# Fitting a nanobody to a sensory transduction regulator

The surface this nanobody covers is a stretch of β-strands rich in hydrophobic side chains, bordered by loops that are mostly acidic. It belongs to a sensory transduction regulator from the TACK group of archaea.

Target sequence: MGLDEVEEILEEEGIDYRRVERAVITSFREGEVSYMLVILSDEEMTFIVGKTEPPLLADEELAKELLEENFKMNFASYQLGEDGEVLVTSFVRNKCIKQSFRRNFYATLSFLRKLGERIAS

Starting nanobody: EVQLQESGGGLVQAGGSLRLSCAASGSISSFAFMGWYRQAPGKQREVVAVIYINGFISYVDSVKGRFTISRDNAKNTVYLQMNSLKPEDTAVYYCNVVDLSRGGTQEWGKGTLVTVSS

Folding the sequences together gives this model.
């Protein structure tokens, strides 16, 4: 299962996490914002989904701005959930976890921190 | 803590359809995933269908093309549309969630029985 390799990497990085069923969950609290990351796997792919707490809800203007910022982003992108919540997402193939997961994980966290700046402002 | 209530189970002939519902006592927008598991007599509980926080959906192979999972965030409800039912689908179906707003705790419903007769 791709999540077993993810857990190994998180342990090497010294990152606390929880495994619950089909998800690995970790979070980082920085001031008034927490950054929640959920790592999910199917047979072929591992997905990294990040959100802020409190959630950032996008109106049309913010959604357009985030879409334009995606053009400049590597290894992660902004997405909208069904309720308009802003997510930061990334993925790697299961056979590439050792090579690429760290990069995509930290990219996701970096863009979450940029979202956090919007909440704090 | 989130409470889950399944409904829609019952007795149906092979080839028939049922729609299961799982109503949550709170908002489902913060769930890491929400889905359906089933347990047939004498077997281990198995995953049937899951919706993840990013909207991705996965199914166990034996139900692909026959079952459809969906959700309605306004009603805090997840659904399982089960078509072309087979006797081997007979099981107690459980709703399961992992709620990020409560530290990633796992919650289970009490289950609803689905019986498919030949």
């Amino acid at each position: 299962m791709g999540l077993d390799e993810v857990e190994e990497i998180l342990e090497e990085e010294g990152i606390d996490y929880r495994r619950v069923e089909r998800a690995v969950i970790t979070s980082f609290r920085e001031g008034e914002v927490s950054y929640m990351l959920v790592i999910l796997s199917d047979e072929e792919m591992t997905f990294i989904v990040g959100k802020t707490e409190p959630p950032l809800l996008a109106d049309e203007e913010l959604a357009k701005e985030l879409l334009e910022e995606n053009f400049k982003m590597n290894f992660a992108s902004y997405q909208l959930g069904e309720d308009g919540e802003v997510l930061v997402t990334s993925f790697v193939r299961n056979k590439c976890i050792k090579q690429s997961f760290r990069r995509n994980f930290y990219a996701t966290l970096s863009f979450l921190r940029k979202l956090g700046e919007r909440i704090a402002s | 803590e989130v409470q889950l209530q399944e409904s829609g189970g019952g007795l149906v002939q092979a080839g028939g359809s049922l729609r299961l519902s799982c109503a949550a006592s709170g908002s489902i927008s913060s769930f890491a995933f929400m889905g359906w598991y089933r347990q047939a007599p004498g077997k281990q509980r198995e995953v049937v269908a899951v919706i993840y926080i990013n909207g991705f959906i996965s199914y166990v192979d034996s139900v692909k093309g026959r079952f459809t999972i969906s959700r309605d965030n306004a009603k805090n409800t997840v659904y399982l549309q089960m078509n072309s039912l087979k006797p081997e689908d007979t099981a107690v179906y459980y709703c399961n969630v992992v709620d990020l707003s409560r530290g990633g705790t796992q919650e289970w419903g009490k289950g609803t029985l689905v019986t498919v007769s030949s």

All structures here are predictions, and every change in binding is computed from them rather than measured. Each candidate is compared with the template, the best design up to that point. Residues are numbered sequentially along each chain, without an antibody numbering scheme.

## I53V

Binder I53, in CDR2, rests against target V49. What happens when it is shortened to valine?

The mutation is predicted to be harmful, so the starting design remains the template. Valine still reaches target V49, but binder Y37 and Q106 lose their hydrogen bonds to target E21. Those losses may outweigh a new bond from binder S29 to target D83.

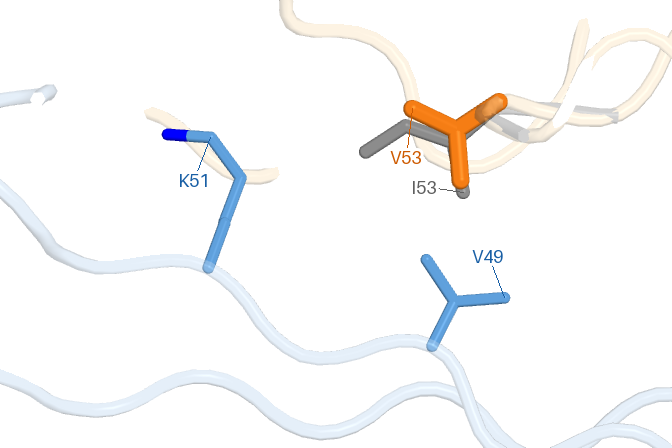
I53V beside target V49 and K51, with the old side chain in gray, the new one in orange and target residues in blue. In every panel, a dashed line is a polar contact in that particular model; the text goes by what most predictions agree on, which may be fewer bonds.

## V98L

In CDR3, binder V98 sits on target V20. How does the longer leucine fare?

It brings a predicted gain, and this candidate becomes the template. Leucine touches target I25 as well as V20, while binder S29 picks up target D83. Wider hydrophobic coverage may help, though the adjustments elsewhere could matter as much.

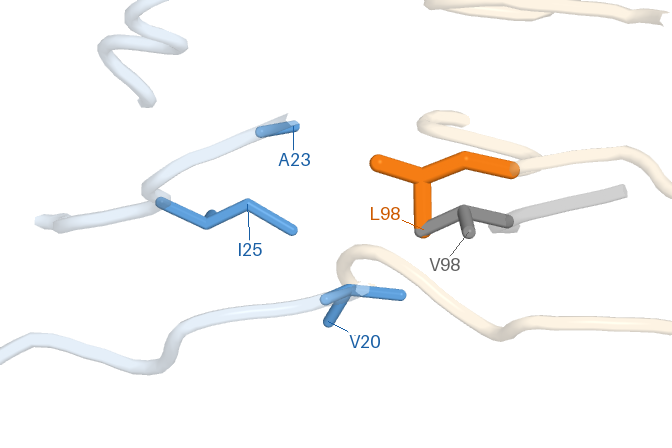
V98L with target V20, A23 and I25.

## L100F

Binder L100, also in CDR3, lies against target M36, V38 and K51. What does phenylalanine do here?

The candidate is expected to be a weaker binder, and leucine stays. The ring meets target I25, M36 and V38, but the pose shifts, separating binder F33 from target A23 and binder S29 from target D83. Fitting the bulkier ring probably disturbs the rest of the interface.

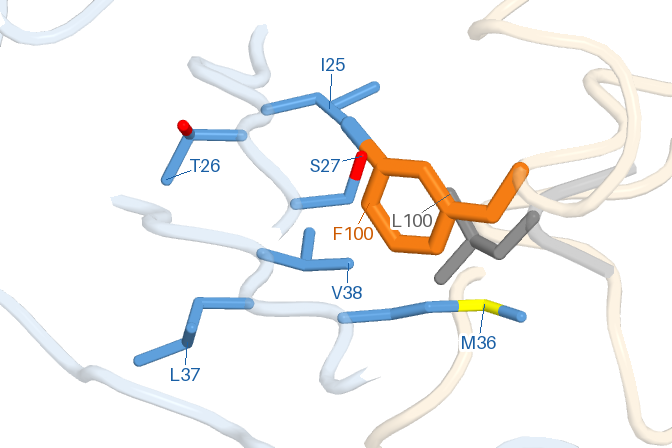
L100F near target I25, M36 and V38, with the old binder laid onto the new pose.

## S27D

Binder S27, in CDR1, hydrogen-bonds to target D83. What if it becomes aspartate?

The result is a predicted loss, and serine is kept. Aspartate puts a negative charge close to target D83, so repulsion probably takes the place of a favorable bond.

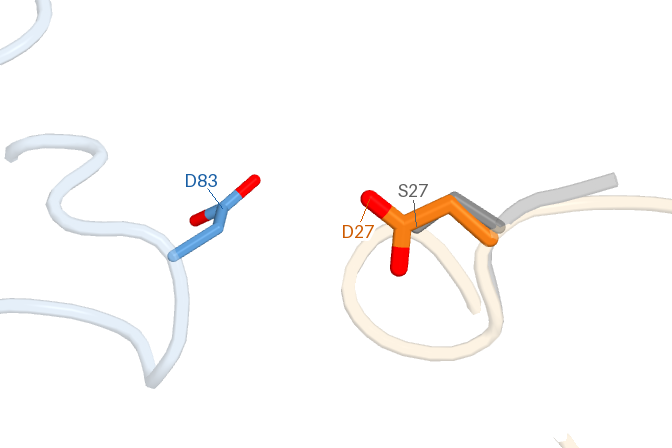
Binder mutation S27D beside target D83.

## Y52D

In CDR2, binder Y52 hydrogen-bonds to target R22 and leans on L40. How does aspartate compare?

It is predicted to be very harmful and is dropped. Aspartate keeps contact with target L40 but forms no salt bridge with R22, which bonds to binder S58 instead. The short side chain probably lacks tyrosine's reach and suits the hydrophobic leucine poorly.

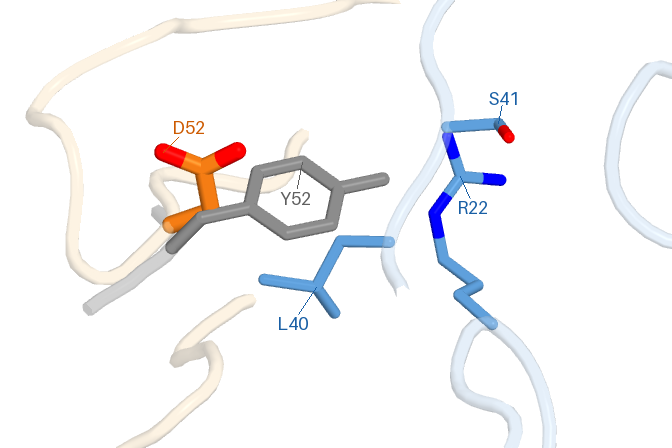
Y52D with target R22, L40 and S41.

## L98A

Binder L98 spans target V20 and I25. What comes of trimming it to alanine?

The mutation is predicted to be helpful and enters the template. Alanine only grazes target V20, but the pose shifts: binder A32 meets target V38, and binder F33 moves from target A23 to V20 and E21. Since leucine was itself favored over valine, the benefit probably comes from this reseating, with no simple rule about size.

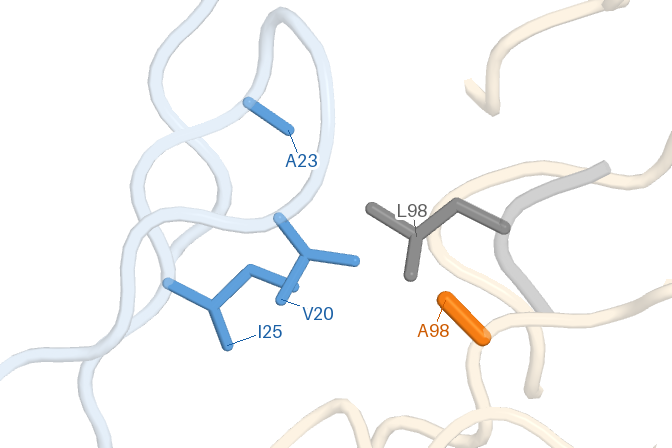
L98A with target V20, A23 and I25.

## G104A

Binder G104, in CDR3, makes only glancing contact with target R18, V20 and I25. What does adding a methyl group do?

It causes a large predicted loss, so glycine remains. Alanine settles against target I25, while binder Y52 and S58 lose contacts with target R22. In this template, the loop may depend on glycine's small size or backbone freedom.

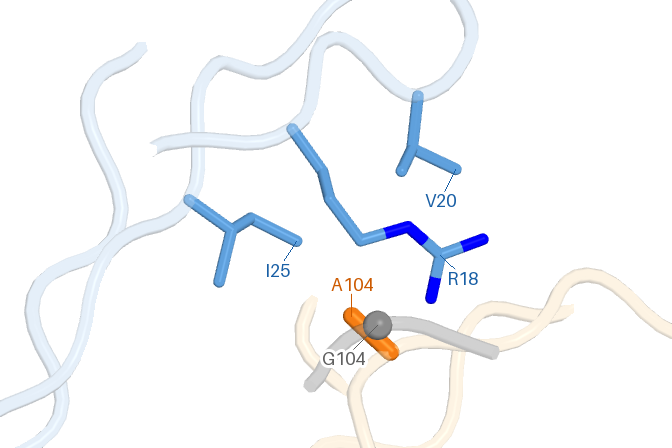
G104A with target R18, V20 and I25.

## F56R

Binder F56, in CDR2, lies against target D42. How does arginine fare in its place?

This candidate is expected to be a stronger binder and takes over as the template. Arginine lies along target F47, while binder F33 regains target A23 and binder N54 regains target V49. A positive charge plausibly suits the nearby acidic loop, although no salt bridge appears in this structure.

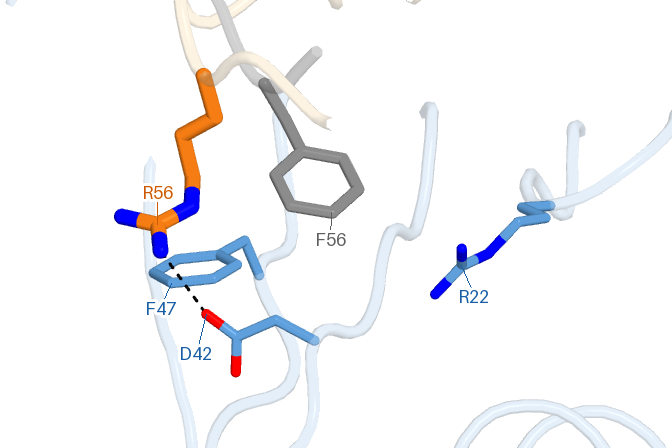
F56R with target R22, D42 and F47.

## S29N, F33W, G103R and G104Y

In CDR1, binder S29 brushes target K51, D83 and E85, and binder F33 covers target V20, E21 and A23. In CDR3, the backbone of binder G103 bonds to target R18, and binder G104 skims target R18, V20 and I25. What if all four grow larger?

Together they are predicted to be harmful, and none is kept. Tryptophan adds target R22, and tyrosine lies over target R18, I25 and M36. However, asparagine finds no stable partner, and binder position 103 loses its backbone bond. That loss may contribute, but no single mutation can be blamed.

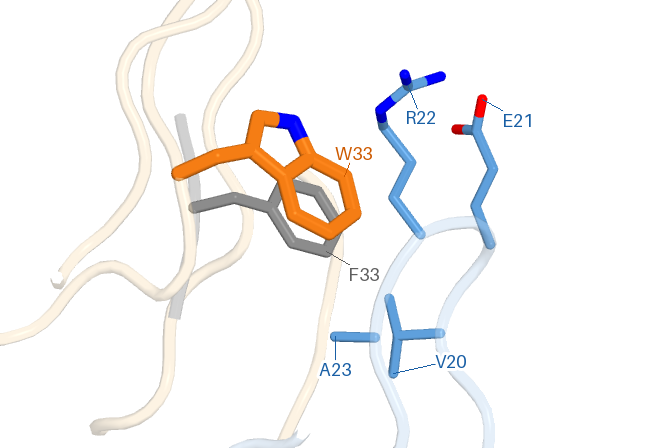
F33W with target V20, E21, R22 and A23.

## G104A alongside R56

Binder G104 still sits loosely by target R18, V20 and I25. How does alanine fare now that the template carries R56?

The predicted loss is again large, and the template is unchanged. Alanine touches target I25 with no other contacts altered, so the contacts do not explain the result.

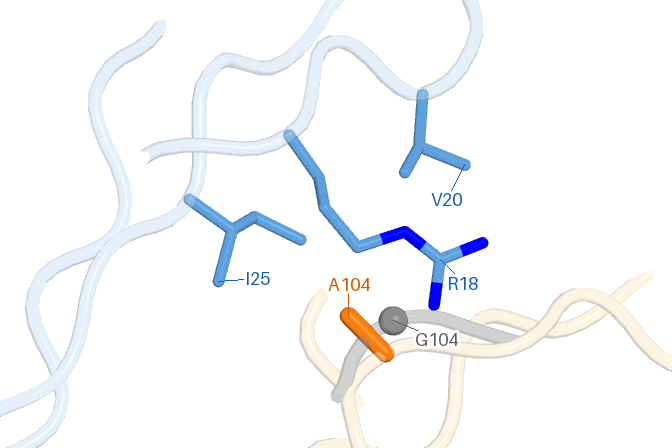
G104A beside target R18, V20 and I25.

## Y52D alongside A98 and R56

In this template, binder Y52 rests on target L40 without bonding to R22. What does aspartate do in this setting?

The candidate is expected to be a much weaker binder, and tyrosine stays. Aspartate still touches target L40, but the pose shifts and binder F33 loses target E21. This suggests that tyrosine's ring matters even without its hydrogen bond.

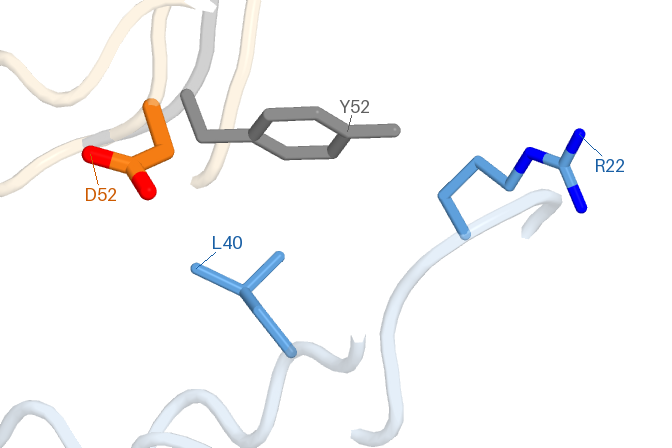
Y52D with target R22 and L40.

## N54V

Binder N54, in CDR2, touches target V49. What happens when its polar amide gives way to valine?

A large predicted loss rules the mutation out. Valine keeps the contact with target V49, but neighboring binder I53 loses target V38. Branching next to the backbone may distort a loop shape that asparagine adopts easily.

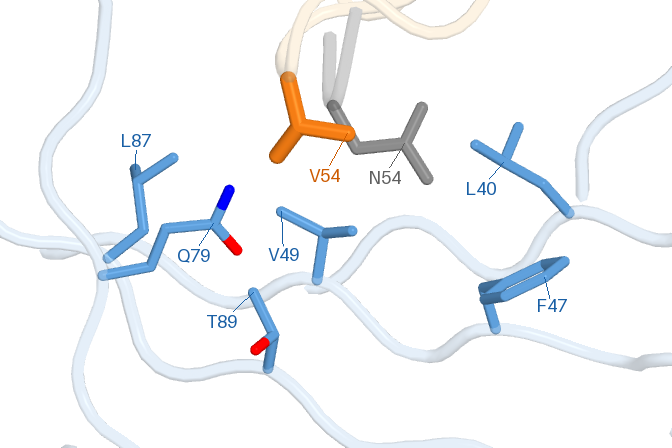
N54V among target L40, F47, V49 and L87.

## N54D

What if binder N54, still against target V49, becomes the similarly shaped aspartate?

The mutation is predicted to be harmful, so asparagine remains. Contact with target V49 persists, leaving no obvious cause in the contacts. One possibility is the cost of placing a charge against a hydrophobic surface.

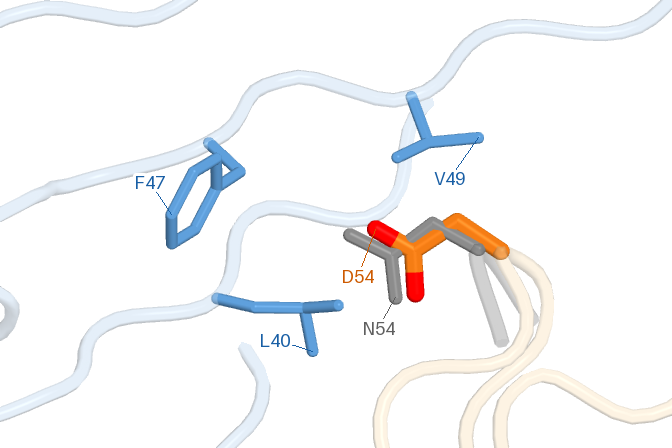
N54D with target L40, F47 and V49.

## A98Y

Binder A98 only just reaches target V20. How does a tyrosine fare there?

The outcome is a predicted loss, and the template keeps alanine. Tyrosine covers target V20 and I25 and hydrogen-bonds to R18, as does the backbone of binder G104. These added contacts do not account for the loss, though the ring may be too bulky for the site.

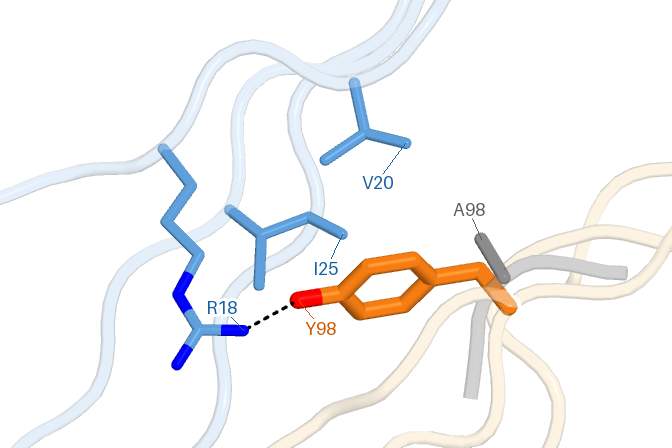
A98Y with target R18, V20 and I25.

## F33Y, A98L, G104A and Q106E

Binder F33 covers target V20, E21 and A23, and binder Q106, in CDR3, rests on target V20. Binder A98 and G104 lightly touch that same valine, with the glycine also near target R18 and I25. What happens when all four change together?

The combination yields a predicted gain and becomes the template. In a shifted pose, binder Y33 bonds to the backbone of target R22 and touches L40, while binder L98 spans target V20 and I25. Binder A104 meets target I25 and M36, and its backbone bonds to target R18. Binder E106 bonds to the backbone of target E21, despite their like charges.

G104A alone was predicted to be very harmful, so the new pose or its companion mutations probably accommodate it. The credit belongs to the set as a whole.

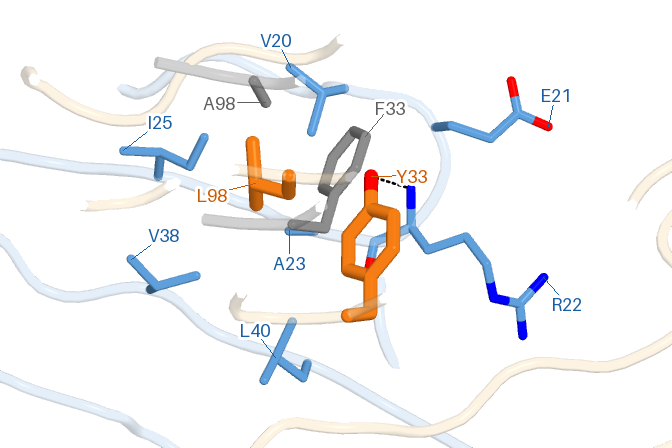
F33Y and A98L with target V20, R22, I25 and L40.

## R56W

Binder R56 now forms salt bridges with target D42 and E44 and lies against M45 and F47. How does tryptophan compare?

It is expected to make a weaker binder, and arginine is retained. Tryptophan touches target F47 and hydrogen-bonds to D42, but a neutral ring cannot form salt bridges. This supports the idea that the acidic loop favors a positive partner.

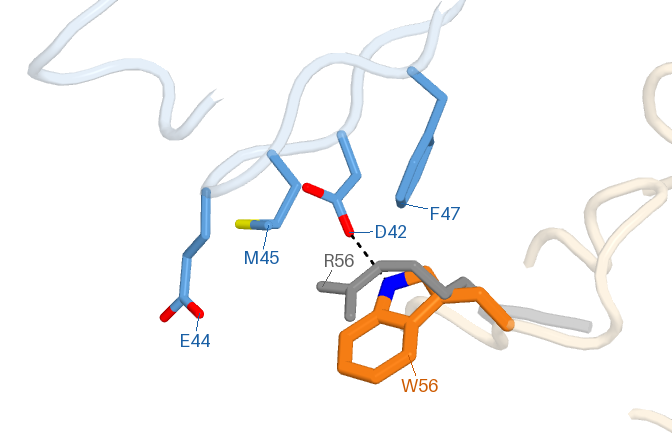
R56W with target D42, E44, M45 and F47.

## S29F, Y52K, L98D and L100M

Binder S29 skirts target E82 and D83. Binder Y52 bonds to target R22 and the backbone of S41 while touching L40, D42 and F47. Binder L98 covers target V20 and I25, and binder L100 covers target M36 and V38. What follows from replacing all four?

The set is predicted to be very harmful and is discarded. The nanobody cannot be placed reliably on the target, so its new contacts are unknown. Removing the tyrosine ring and bringing aspartate to a hydrophobic patch are plausible causes, but their effects cannot be separated.

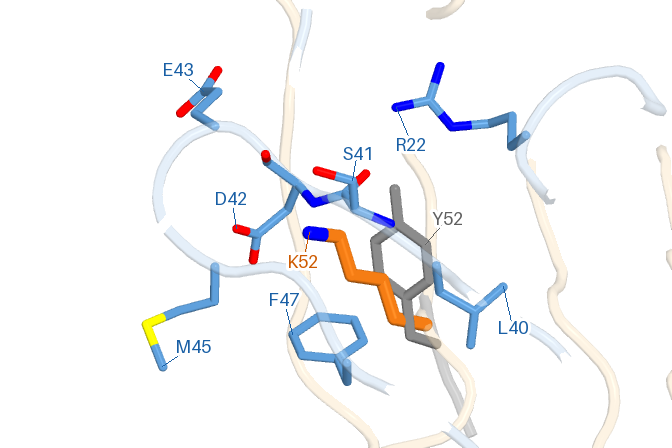
Y52K near target R22, L40, D42 and F47, with the candidate laid onto the earlier design's pose.

## N54L

Binder N54 now has only a faint contact with target F47. What does leucine do here?

It is predicted to be harmless but offers no clear gain, so the template stands. Leucine reaches target T89 and F91, and binder I53 gains target V49, while binder R56 loses its salt bridge to target E44. These changes may roughly cancel. Leucine also branches farther from the backbone than valine, though the two were tried on different templates.

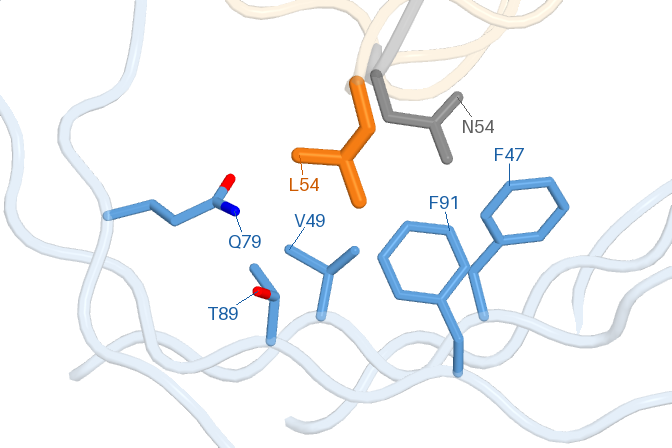
N54L with target F47, V49, T89 and F91.

## The resulting design

The best design is the template formed by F33Y, A98L, G104A and Q106E. Relative to the start it carries F33Y, F56R, V98L, G104A and Q106E. Its interface is confidently modelled, and it is expected to be a much stronger binder than the starting nanobody.

Final sequence: EVQLQESGGGLVQAGGSLRLSCAASGSISSFAYMGWYRQAPGKQREVVAVIYINGRISYVDSVKGRFTISRDNAKNTVYLQMNSLKPEDTAVYYCNVLDLSRGATEEWGKGTLVTVSS

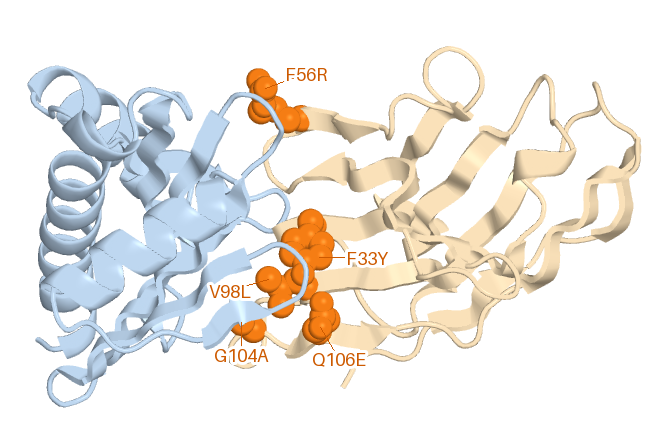
The whole final complex, with the target in pale blue, the binder in pale orange and side chains that differ from the start as orange spheres.

## What does this target want from a binder?

The predictions favor moderately sized hydrophobic side chains in CDR3, with binder L98 and L100 covering target V20, I25, M36 and V38. Alanine also serves at binder position 98 in another pose. The backbone of binder residues 103 and 104 holds target R18.

Around target R22 and L40, the favored design places tyrosines at binder positions 33 and 52, each combining a ring with hydrogen bonding. The evidence is firmer for Y52. At binder position 56, arginine is preferred to the aromatic residues tried, probably because it can both lie on target F47 and pair with acidic D42 and E44.

The predictions argue against aspartate at binder positions 27, 52 and 54, valine at 53 and 54, and the aromatic rings tried at 98 and 100. They favor glycine at binder position 104 unless alanine arrives together with F33Y, A98L and Q106E, so each mutation is best judged alongside its neighbors and the pose they produce.